# Changing a nanobody against a Rhodocyclales response regulator

The target, a response regulator from Rhodocyclales, or possibly one domain of it: MPSPATILLVDDSRASRMLCASVMRSQRPDLNLLEAGNGEAALEILSTARPDLAVLDMNMPGISGLELAEKIRVSHPDITLALLTANVQEAIQRRAAGLGVRFFRKPIGEAVISDILQLLD

The starting nanobody, numbered sequentially rather than by an antibody scheme: QVQLVESGGGLVQPGGSLRLSCAASGFTSSNLLEAWFRQAPGKEREGVSWLVALLDLPTYVDSVKDRFTISRHNANNTVYLQMNMLKPEDTAIYYCAAYVLEDYGGSNGEEEYWGQGTQVTVSS

The two are predicted to dock like this:
């Protein structure tokens, strides 16, 4: 039997992480979800865990979602990365594309989460 | 002013049941995430169960799944947590919380509200 997919959610908003988790599990009930409130906590989790997908918020205190993505690309090049953000500036989208990071726009809802979860397929 | 008032805590034997209530007032938005958190002695506060109101979508952490049920009664603006098959490890202060989700992606944490907490003790 294949193992359940593991997703790391990185967002400094507890409400955003809880909303994401609710919608993700409603669409795929057996997901394994790991959570971090900042980039440092995310990197700590990555030192001992290997998620299939990391979903990163852009605007966080400390390192940004793109800065975190750069670090992950160096240390864990096989992890699928998605940026989920309200910030739709073209420069951010181009930088995400250059890192092989898929870009998704908030608000968090059923459609955008469905698209993100398709990255596991 | 927004208020959250919890009730229903108490002392119960293992295997017993309790129903926690959280009466909400003063909200102007129906786009809410309503949650129960708990804090055991010496531990950080953790989410237990939450409900995305507009989606009628409940979520449970694995340790309480199949034993706890979150529900909302719109007529009295009250969220309930039915706790069955209680174990000593469920002993904690239980807090009701609510987050106002905005149309553009939900809250940034600045519109979070908390009740005062109600003690649940599961002891033989």
């Amino acid at each position: 039997m294949p193992s359940p997919a593991t997703i790391l959610l990185v967002d400094d908003s507890r409400a955003s992480r809880m909303l994401c988790a609710s919608v993700m599990r409603s669409q795929r009930p057996d997901l394994n979800l790991l959570e971090a409130g900042n980039g440092e906590a995310a990197l700590e989790i990555l030192s001992t865990a290997r998620p299939d997908l990391a979903v990163l918020d852009m605007n966080m205190p400390g390192i940004s979602g793109l800065e975190l993505a750069e670090k992950i690309r160096v240390s864990h090049p096989d992890i699928t990365l998605a940026l989920l953000t309200a910030n739709v500036q073209e420069a951010i989208q181009r930088r995400a594309a250059g890192l092989g990071v898929r870009f998704f726009r908030k608000p968090i809802g059923e459609a955008v989460i469905s698209d993100i979860l398709q990255l596991l397929d | 002013q927004v208020q959250l008032v919890e009730s229903g805590g108490g002392l119960v034997q293992p295997g017993g049941s309790l129903r926690l209530s959280c009466a909400a007032s003063g909200f102007t938005s129906s786009n809410l995430l309503e949650a129960w958190f708990r804090q055991a002695p010496g531990k950080e506060r953790e989410g237990v169960s939450w409900l995305v109101a507009l989606l009628d979508l409940p979520t449970y952490v694995d340790s309480v799944k199949d034993r706890f049920t979150i529900s909302r009664h719109n007529a009295n603006n009250t969220v309930y947590l039915q706790m069955n098959m209680l174990k000593p490890e469920d002993t904690a202060i239980y807090y009701c919380a609510a987050y106002v989700l905005e149309d553009y992606g939900g809250s940034n944490g600045e519109e979070e509200y908390w009740g005062q907490g109600t003690q649940v003790t599961v002891s033989s």

Every structure and binding effect here is computed, and none is measured.

## Arginine in place of Trp50, methionine in place of Leu57, leucine in place of Asp103

In the binder's CDR2, Trp50 rests on the target's Met18 and hydrogen-bonds to its backbone and to Ser22, while Leu57 covers Ser22, Val23 and Ser26. Asp103, in CDR3, grazes the target's Pro107. Would you estimate that these changes strengthen, weaken or preserve binding?

They weaken it greatly, by this estimate, and no reliable pose emerges. Arginine probably cannot reproduce tryptophan's broad ring and placed hydrogen bonds, though all three changes are suspects.

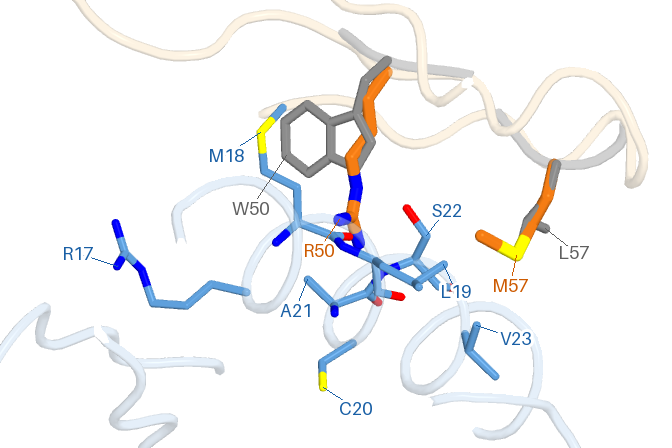
Arg50 and Met57 overlaid on the parent's pose near target Met18 and Ser22, with old side chains gray, new ones orange and target residues blue. Only one of the repeated predictions is pictured each time, with dashes for its possible hydrogen bonds; the discussion ignores those that don't recur across predictions.

## Phenylalanine in place of Leu33, lysine in place of Asp103, aspartate in place of Gly105

Leu33, in CDR1, lies against the target's Met18 and Leu19. Asp103 brushes its Pro107, and Gly105 its Ser16, Lys106 and Ile108. Does this variant sacrifice binding strength?

Yes, a large loss is predicted, with no dependable pose. A rigid ring may fit poorly at 33, or the altered CDR3 charges may be responsible.

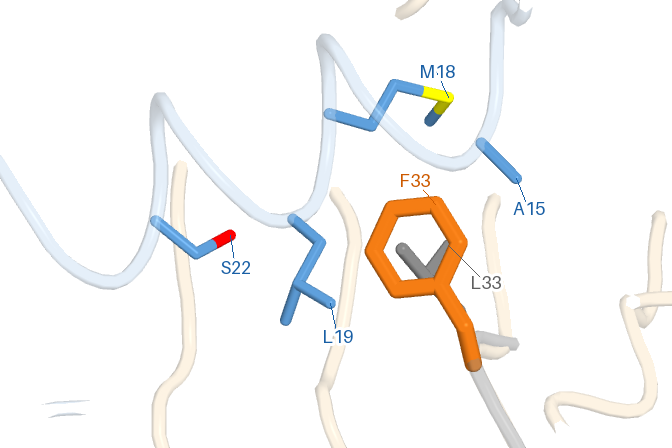
Phe33 overlaid on the parent's pose beside target Met18 and Leu19.

## Alanine in place of Asp103, threonine in place of Tyr104, serine in place of Gly106

In CDR3, Asp103 skims the target's Pro107, Tyr104 skims Lys106 and Pro107, and Gly106 has no lasting partner. We are choosing designs to keep, so should this variant bind worse than the parent sequence?

No, it is predicted to bind better, and it becomes the parent sequence. None of the new residues touches the target steadily, so their contacts do not explain the gain. Perhaps the loop settles more easily.

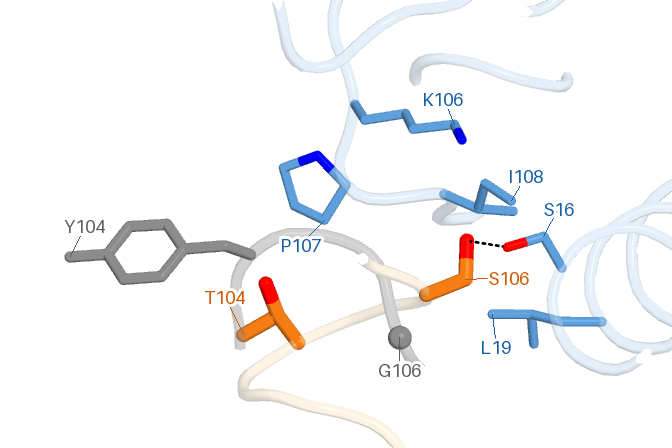
Thr104 and Ser106 near target Lys106 and Pro107, with the old binder overlaid on the new pose.

## Methionine in place of Leu101, tryptophan in place of Ser106

Leu101 now only grazes the target's Ala15 and Leu19, and Ser106 holds nothing. Do these larger CDR3 side chains make the binder stickier?

No, it is modelled as far less sticky. Yet Met101 meets the target's Leu19, and Trp106 lies against Ser16 and Ile108. Added contact need not help, and here it may come at the price of a strained loop.

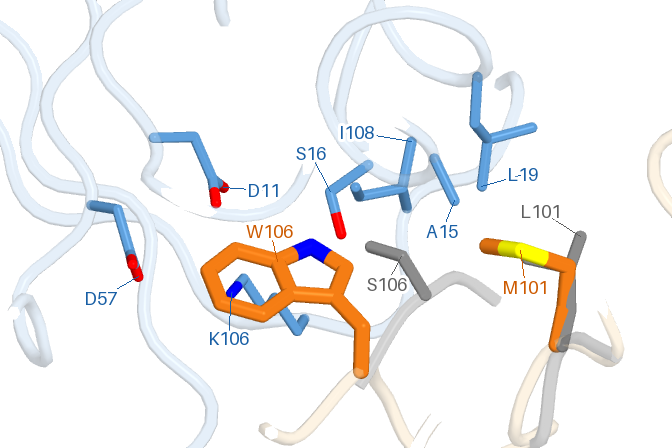
Met101 and Trp106 near target Ser16, Leu19 and Ile108.

## Valine in place of Ala35, phenylalanine in place of Leu57

Ala35, in CDR1, just reaches the target's Met18, and Leu57 spans Ser22, Val23 and Ser26. What is your estimate: stronger, weaker or unchanged binding?

Much weaker, by this estimate. Val35 presses on the target's Met18, while Phe57 trades Ser22 and Val23 for Arg25, keeping Ser26. The binder's Leu33 slips from Leu19 to Ala15. The extra bulk seems to disturb the fit along this target helix.

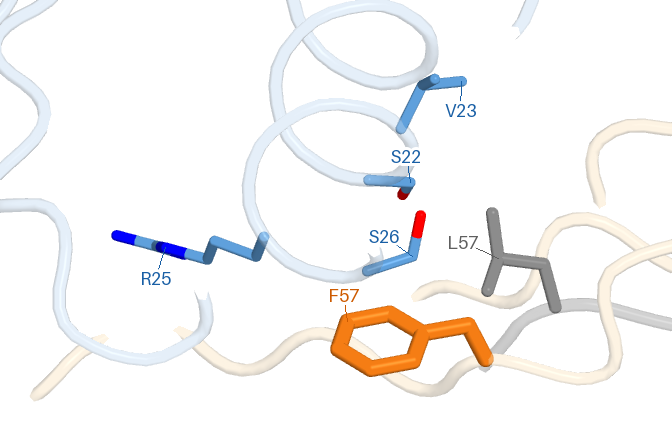
Phe57 beside target Ser22, Val23, Arg25 and Ser26.

## Asparagine in place of Leu57, serine in place of Glu110

Leu57 sits on the target's Ser22, Val23 and Ser26. In the current parent sequence, CDR3's Glu110 hydrogen-bonds to the target's Ser13 and leans on Ser13 and Ala15. Does this pair cost binding strength?

Yes, the prediction is weaker binding. Neither new residue holds the target, and the pose shifts. The binder's Leu32, Arg45 and Leu54 find new contacts, but Trp50 loses its bond to Met18's backbone and Thr59 its bond to Ser22. Asparagine is probably too polar for Val23, and serine too short to reach Ser13.

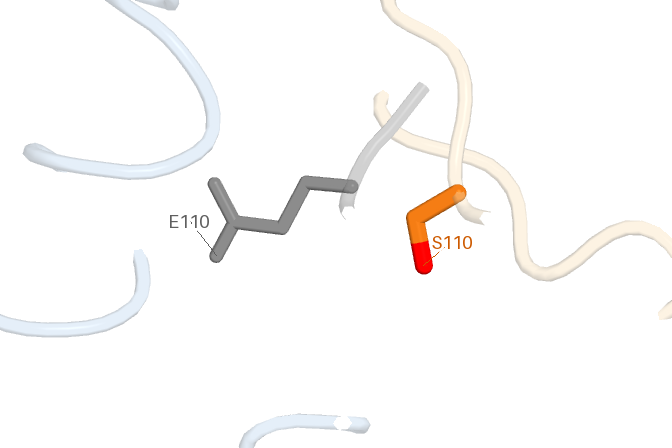
Serine in place of Glu110, with the old binder overlaid on the new pose and no target residue near enough to draw.

## Aspartate in place of Val52, methionine in place of Leu57

Within CDR2, Val52 touches the target's Leu19, and Leu57 covers the stretch of Ser22, Val23 and Ser26. Should we expect this variant to bind worse than the parent sequence?

Yes, far worse by prediction, and no trustworthy pose appears. Burying a charge against leucine is usually costly, although Met57 may contribute.

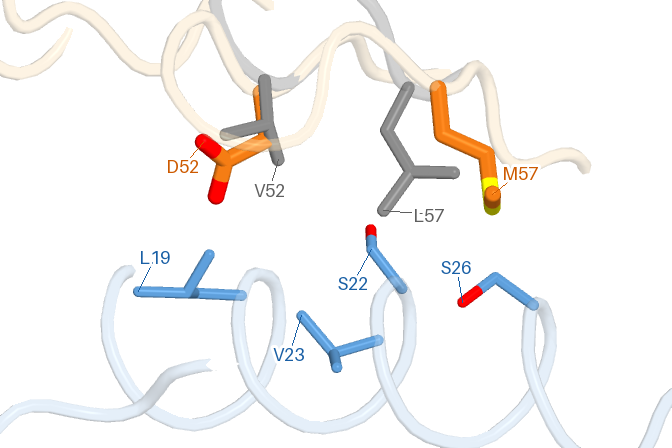
Asp52 and Met57 overlaid on the parent's pose near target Leu19, Ser22, Val23 and Ser26.

## Phenylalanine in place of Leu101, valine in place of Ser107, tyrosine in place of Glu110

Leu101 brushes the target's Ala15 and Leu19, Ser107 has no steady partner, and Glu110 bonds to Ser13. Does a more hydrophobic CDR3 make the binder stickier?

No, it is computed to be much less sticky, without a convincing pose. The rings may crowd the target's surface around Ala15, and tyrosine probably cannot mimic glutamate's bond.

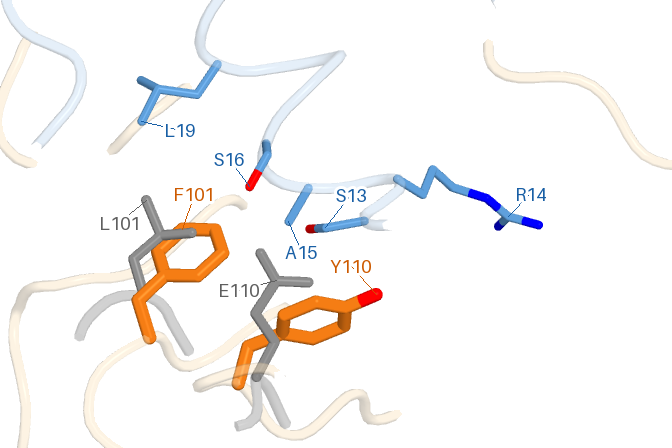
Phe101 and Tyr110 overlaid on the parent's pose near target Ser13, Ala15 and Leu19.

## Lysine in place of Leu33, glutamate in place of Leu101, glutamine in place of Thr104

Leu33 nestles against the target's Met18 and Leu19, Leu101 skims Ala15 and Leu19, and Thr104 makes no lasting contact. Do these polar changes strengthen, weaken or preserve binding?

They weaken it sharply, by this estimate. In a different pose, Glu101 lies on the target's Lys106 and Pro107 and forms backbone-mediated hydrogen bonds with Ser16, Lys106 and Ile108. Lys33 and Gln104 hold nothing. The new bonds apparently cannot repay the lost hydrophobic packing.

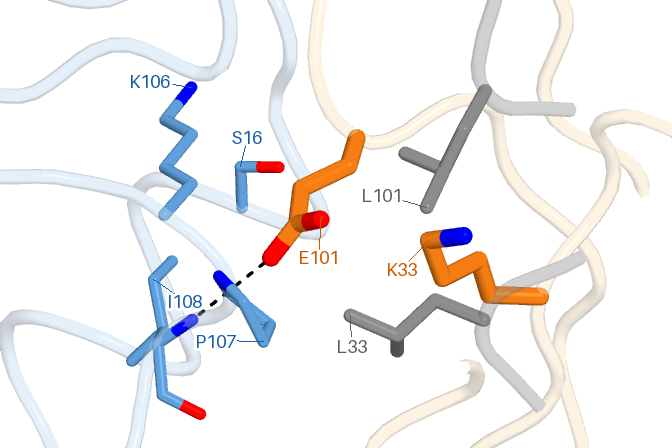
Glu101 and Lys33 with target Ser16, Lys106, Pro107 and Ile108, the old binder overlaid on the new pose.

## Aspartate in place of Ala53, asparagine in place of Ser106, aspartate in place of Glu110

Neither Ala53, in CDR2, nor Ser106 engages the target steadily, whereas Glu110 bonds to its Ser13 and touches Ala15. Is binding strength sacrificed here?

No, predicted strength is about the same, and the parent sequence stays. Asp110 loses the target's Ala15 but keeps the bond to Ser13, suggesting that the carboxylate matters more than its reach. Asp53 stays clear, and Asn106 only grazes Ala86.

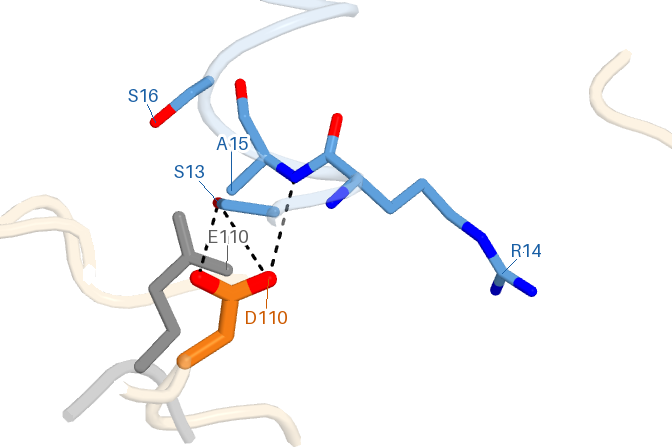
Asp110 beside target Ser13 and Ala15.

## Asparagine in place of Leu55, lysine in place of Tyr99, aspartate in place of Ser107

Tyr99, in CDR3, hydrogen-bonds to the target's Arg14 and rests on Ala15 and Met18. Leu55, in CDR2, brushes Val23, and Ser107 is unengaged. Would you expect worse binding than the parent sequence offers?

Yes, far worse in the model, and the pose changes. Lys99 touches the target's Ser13 instead, and Asn55 grazes Pro107. Asp107 forms a salt bridge with the target's Lys106 but sits near the like-charged Asp11. That repulsion and the missing tyrosine ring are both plausible causes.

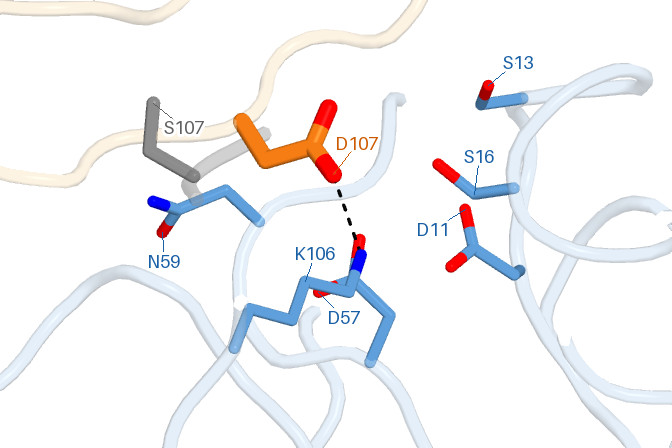
Asp107 near target Asp11 and Lys106, with the old binder overlaid on the new pose.

## Methionine in place of Trp50, phenylalanine in place of Val52

Trp50 grips the target's Met18 and Ser22, and Val52 meets Leu19. Does this exchange of hydrophobic side chains make the binder stickier?

No, it is predicted to be far less sticky, and its pose is uncertain. Methionine lacks tryptophan's ring and hydrogen-bond donor, and phenylalanine may overfill valine's space.

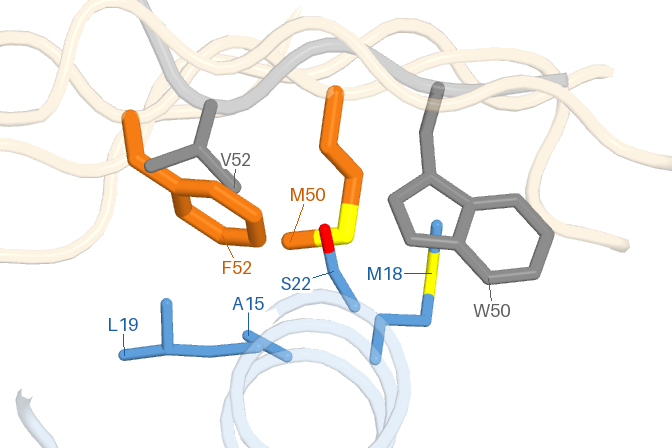
Met50 and Phe52 near target Met18, Leu19 and Ser22.

## Histidine in place of Val52, isoleucine in place of Tyr99, tyrosine in place of Glu110

Val52 touches the target's Leu19, Tyr99 bonds to Arg14, and Glu110 bonds to Ser13. By your estimate, does binding grow, shrink or hold?

It shrinks greatly, by this estimate, with no credible pose. Isoleucine has no hydroxyl to offer the target's Arg14, but with three contact residues changed, the blame cannot be divided.

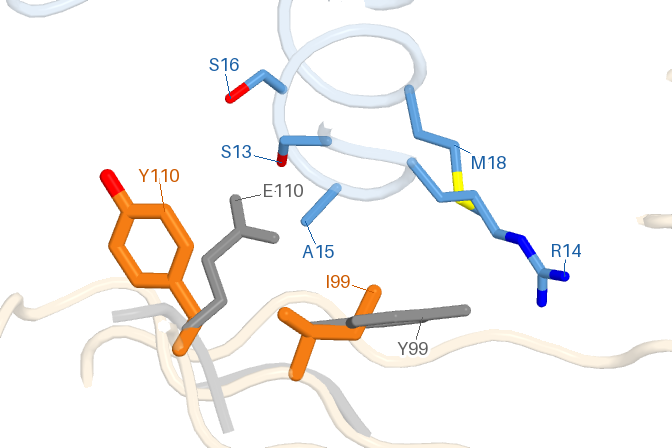
Ile99 and Tyr110 overlaid on the parent's pose near target Ser13, Arg14 and Met18.

## Tyrosine in place of Leu101, leucine in place of Ser106

Leu101 lightly touches the target's Ala15 and Leu19, and Ser106 has no regular partner. Do these changes give up binding strength?

Yes, a loss is predicted. The binder docks differently, with Tyr101 against the target's Lys106 and Pro107 and Leu106 unengaged. The ring may be hard to accommodate in the original arrangement.

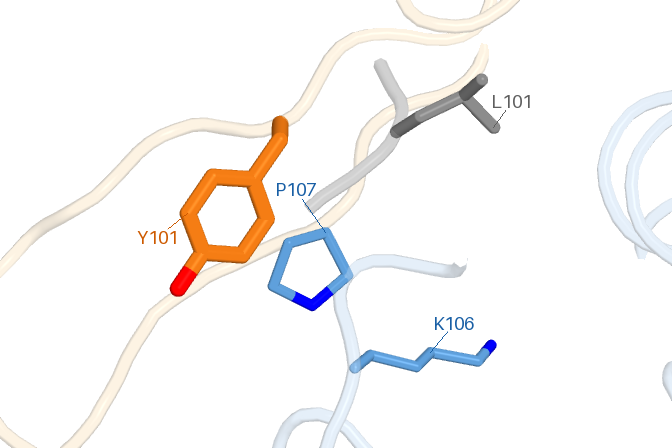
Tyr101 beside target Lys106 and Pro107, with the old binder overlaid on the new pose.

## Isoleucine in place of Leu33, asparagine in place of Asp56

Leu33 lies on the target's Met18 and Leu19, while Asp56, in CDR2, makes no steady contact. Should this variant bind worse than the parent sequence?

No, it is expected to bind better, and it becomes the parent sequence. Ile33 keeps both target partners and adds Ala15, so branching nearer the backbone may suit this hydrophobic patch. Asn56 stays out of contact, but removing a charge could also help.

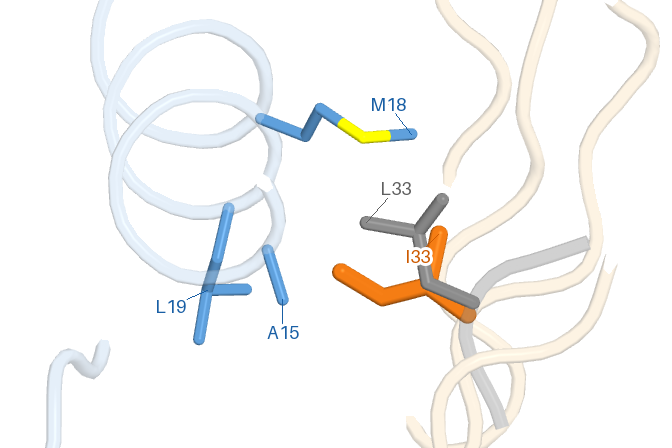
Ile33 beside target Ala15, Met18 and Leu19.

## Isoleucine in place of Leu57, tyrosine in place of Leu101

Leu57 still covers the target's Ser22, Val23 and Ser26, and Leu101 grazes Ala15 and Leu19. Is the binder stickier with these changes?

No, far less sticky in the prediction. Ile57 loses contact, and Tyr101 lands on the target's Ala86 and Pro107. Both Tyr101 variants dock differently, which hints that the ring drives the move, so isoleucine cannot be judged alone.

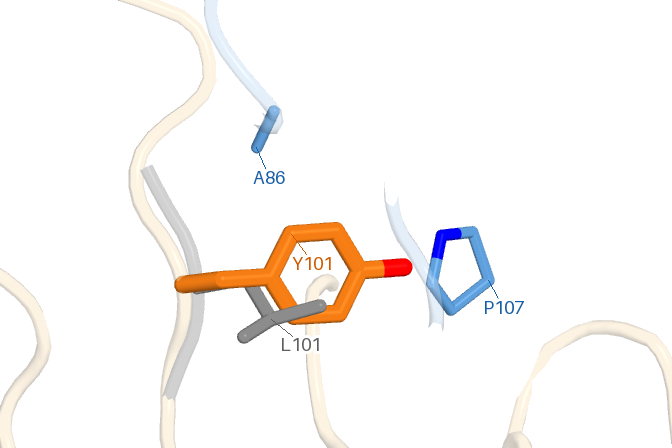
Tyr101 near target Ala86 and Pro107, with the old binder overlaid on the new pose.

## Isoleucine in place of Leu55, alanine in place of Gly105, glycine in place of Ser107

These contacts are all light: Leu55 with the target's Val23 and Glu110, Gly105 with its Ala86, Lys106 and Pro107, and Ser107 with its Ser13. Would you estimate stronger, weaker or preserved binding?

Much weaker, by this estimate. Ile55 loses touch, while Ala105 and Gly107 only skim the target's Ala86. Such faint contacts hardly explain the drop; relocating a glycine may reshape CDR3.

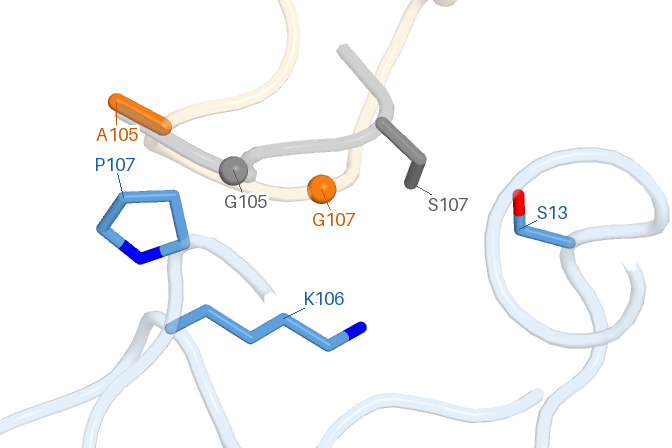
Ala105 and Gly107 near target Ser13, Lys106 and Pro107.

## Phenylalanine in place of Leu57, aspartate in place of Thr104, phenylalanine in place of Ser106

Leu57 rests on the target's Ser22, Val23 and Ser26. Thr104 now brushes its Ala86, Lys106 and Pro107, and Ser106 brushes Ala86. Does this variant sacrifice binding strength?

Yes, heavily, as computed. Asp104 and Phe106 hold nothing, and Phe57 again sits on the target's Arg25 and Ser26. The binder's Leu55 moves onto the target's Ser22, Val23 and Glu110, apparently without compensating. The repeated displacement suggests that a ring fits leucine's place poorly.

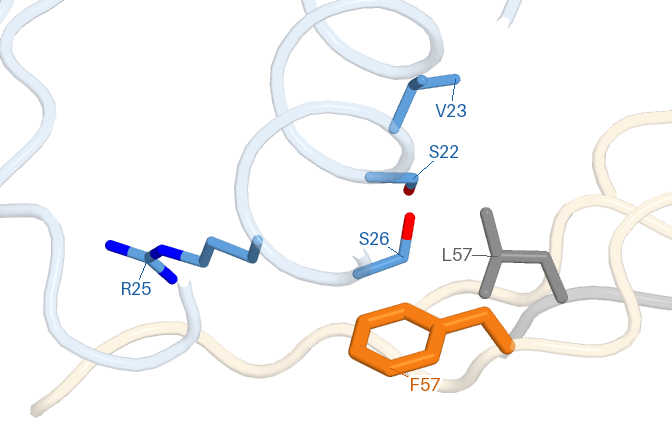
Phe57 near target Ser22, Val23, Arg25 and Ser26.

## What this target wants from a binder

The best design carries Ile33, Asn56, Ala103, Thr104 and Ser106. It is predicted to bind better than the start, with a confidently modelled interface.

Its sequence: QVQLVESGGGLVQPGGSLRLSCAASGFTSSNLIEAWFRQAPGKEREGVSWLVALLNLPTYVDSVKDRFTISRHNANNTVYLQMNMLKPEDTAIYYCAAYVLEATGSSNGEEEYWGQGTQVTVSS

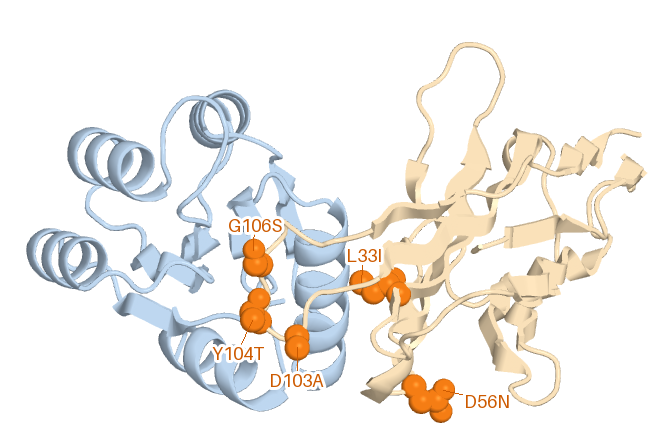
The whole final complex, with the target pale blue, the binder pale orange and the changed side chains as orange spheres.

The predictions favor a close fit along the target helix from Arg14 to Ser26. Its Ala15, Met18, Leu19 and Val23 suit modest aliphatic side chains, supplied by the binder's Ile33, Val52 and Leu57. Around Met18, they favor keeping the aromatic Trp50, Tyr99 and framework Phe37.

Hydrogen bonds complete the modelled fit: Trp50 to the target's Met18 backbone and Ser22, Thr59 to Ser22, Tyr99 to Arg14, and an acidic residue at binder position 110 to Ser13.

The predictions favor small or polar residues at binder positions 103, 104 and 106, and keeping Leu101 and Gly105. They discourage charges at 33 and 52, rings at 33, 52, 57, 101 and 110, and bulky hydrophobic residues at 106. Since every variant combines changes, each preference remains an inference.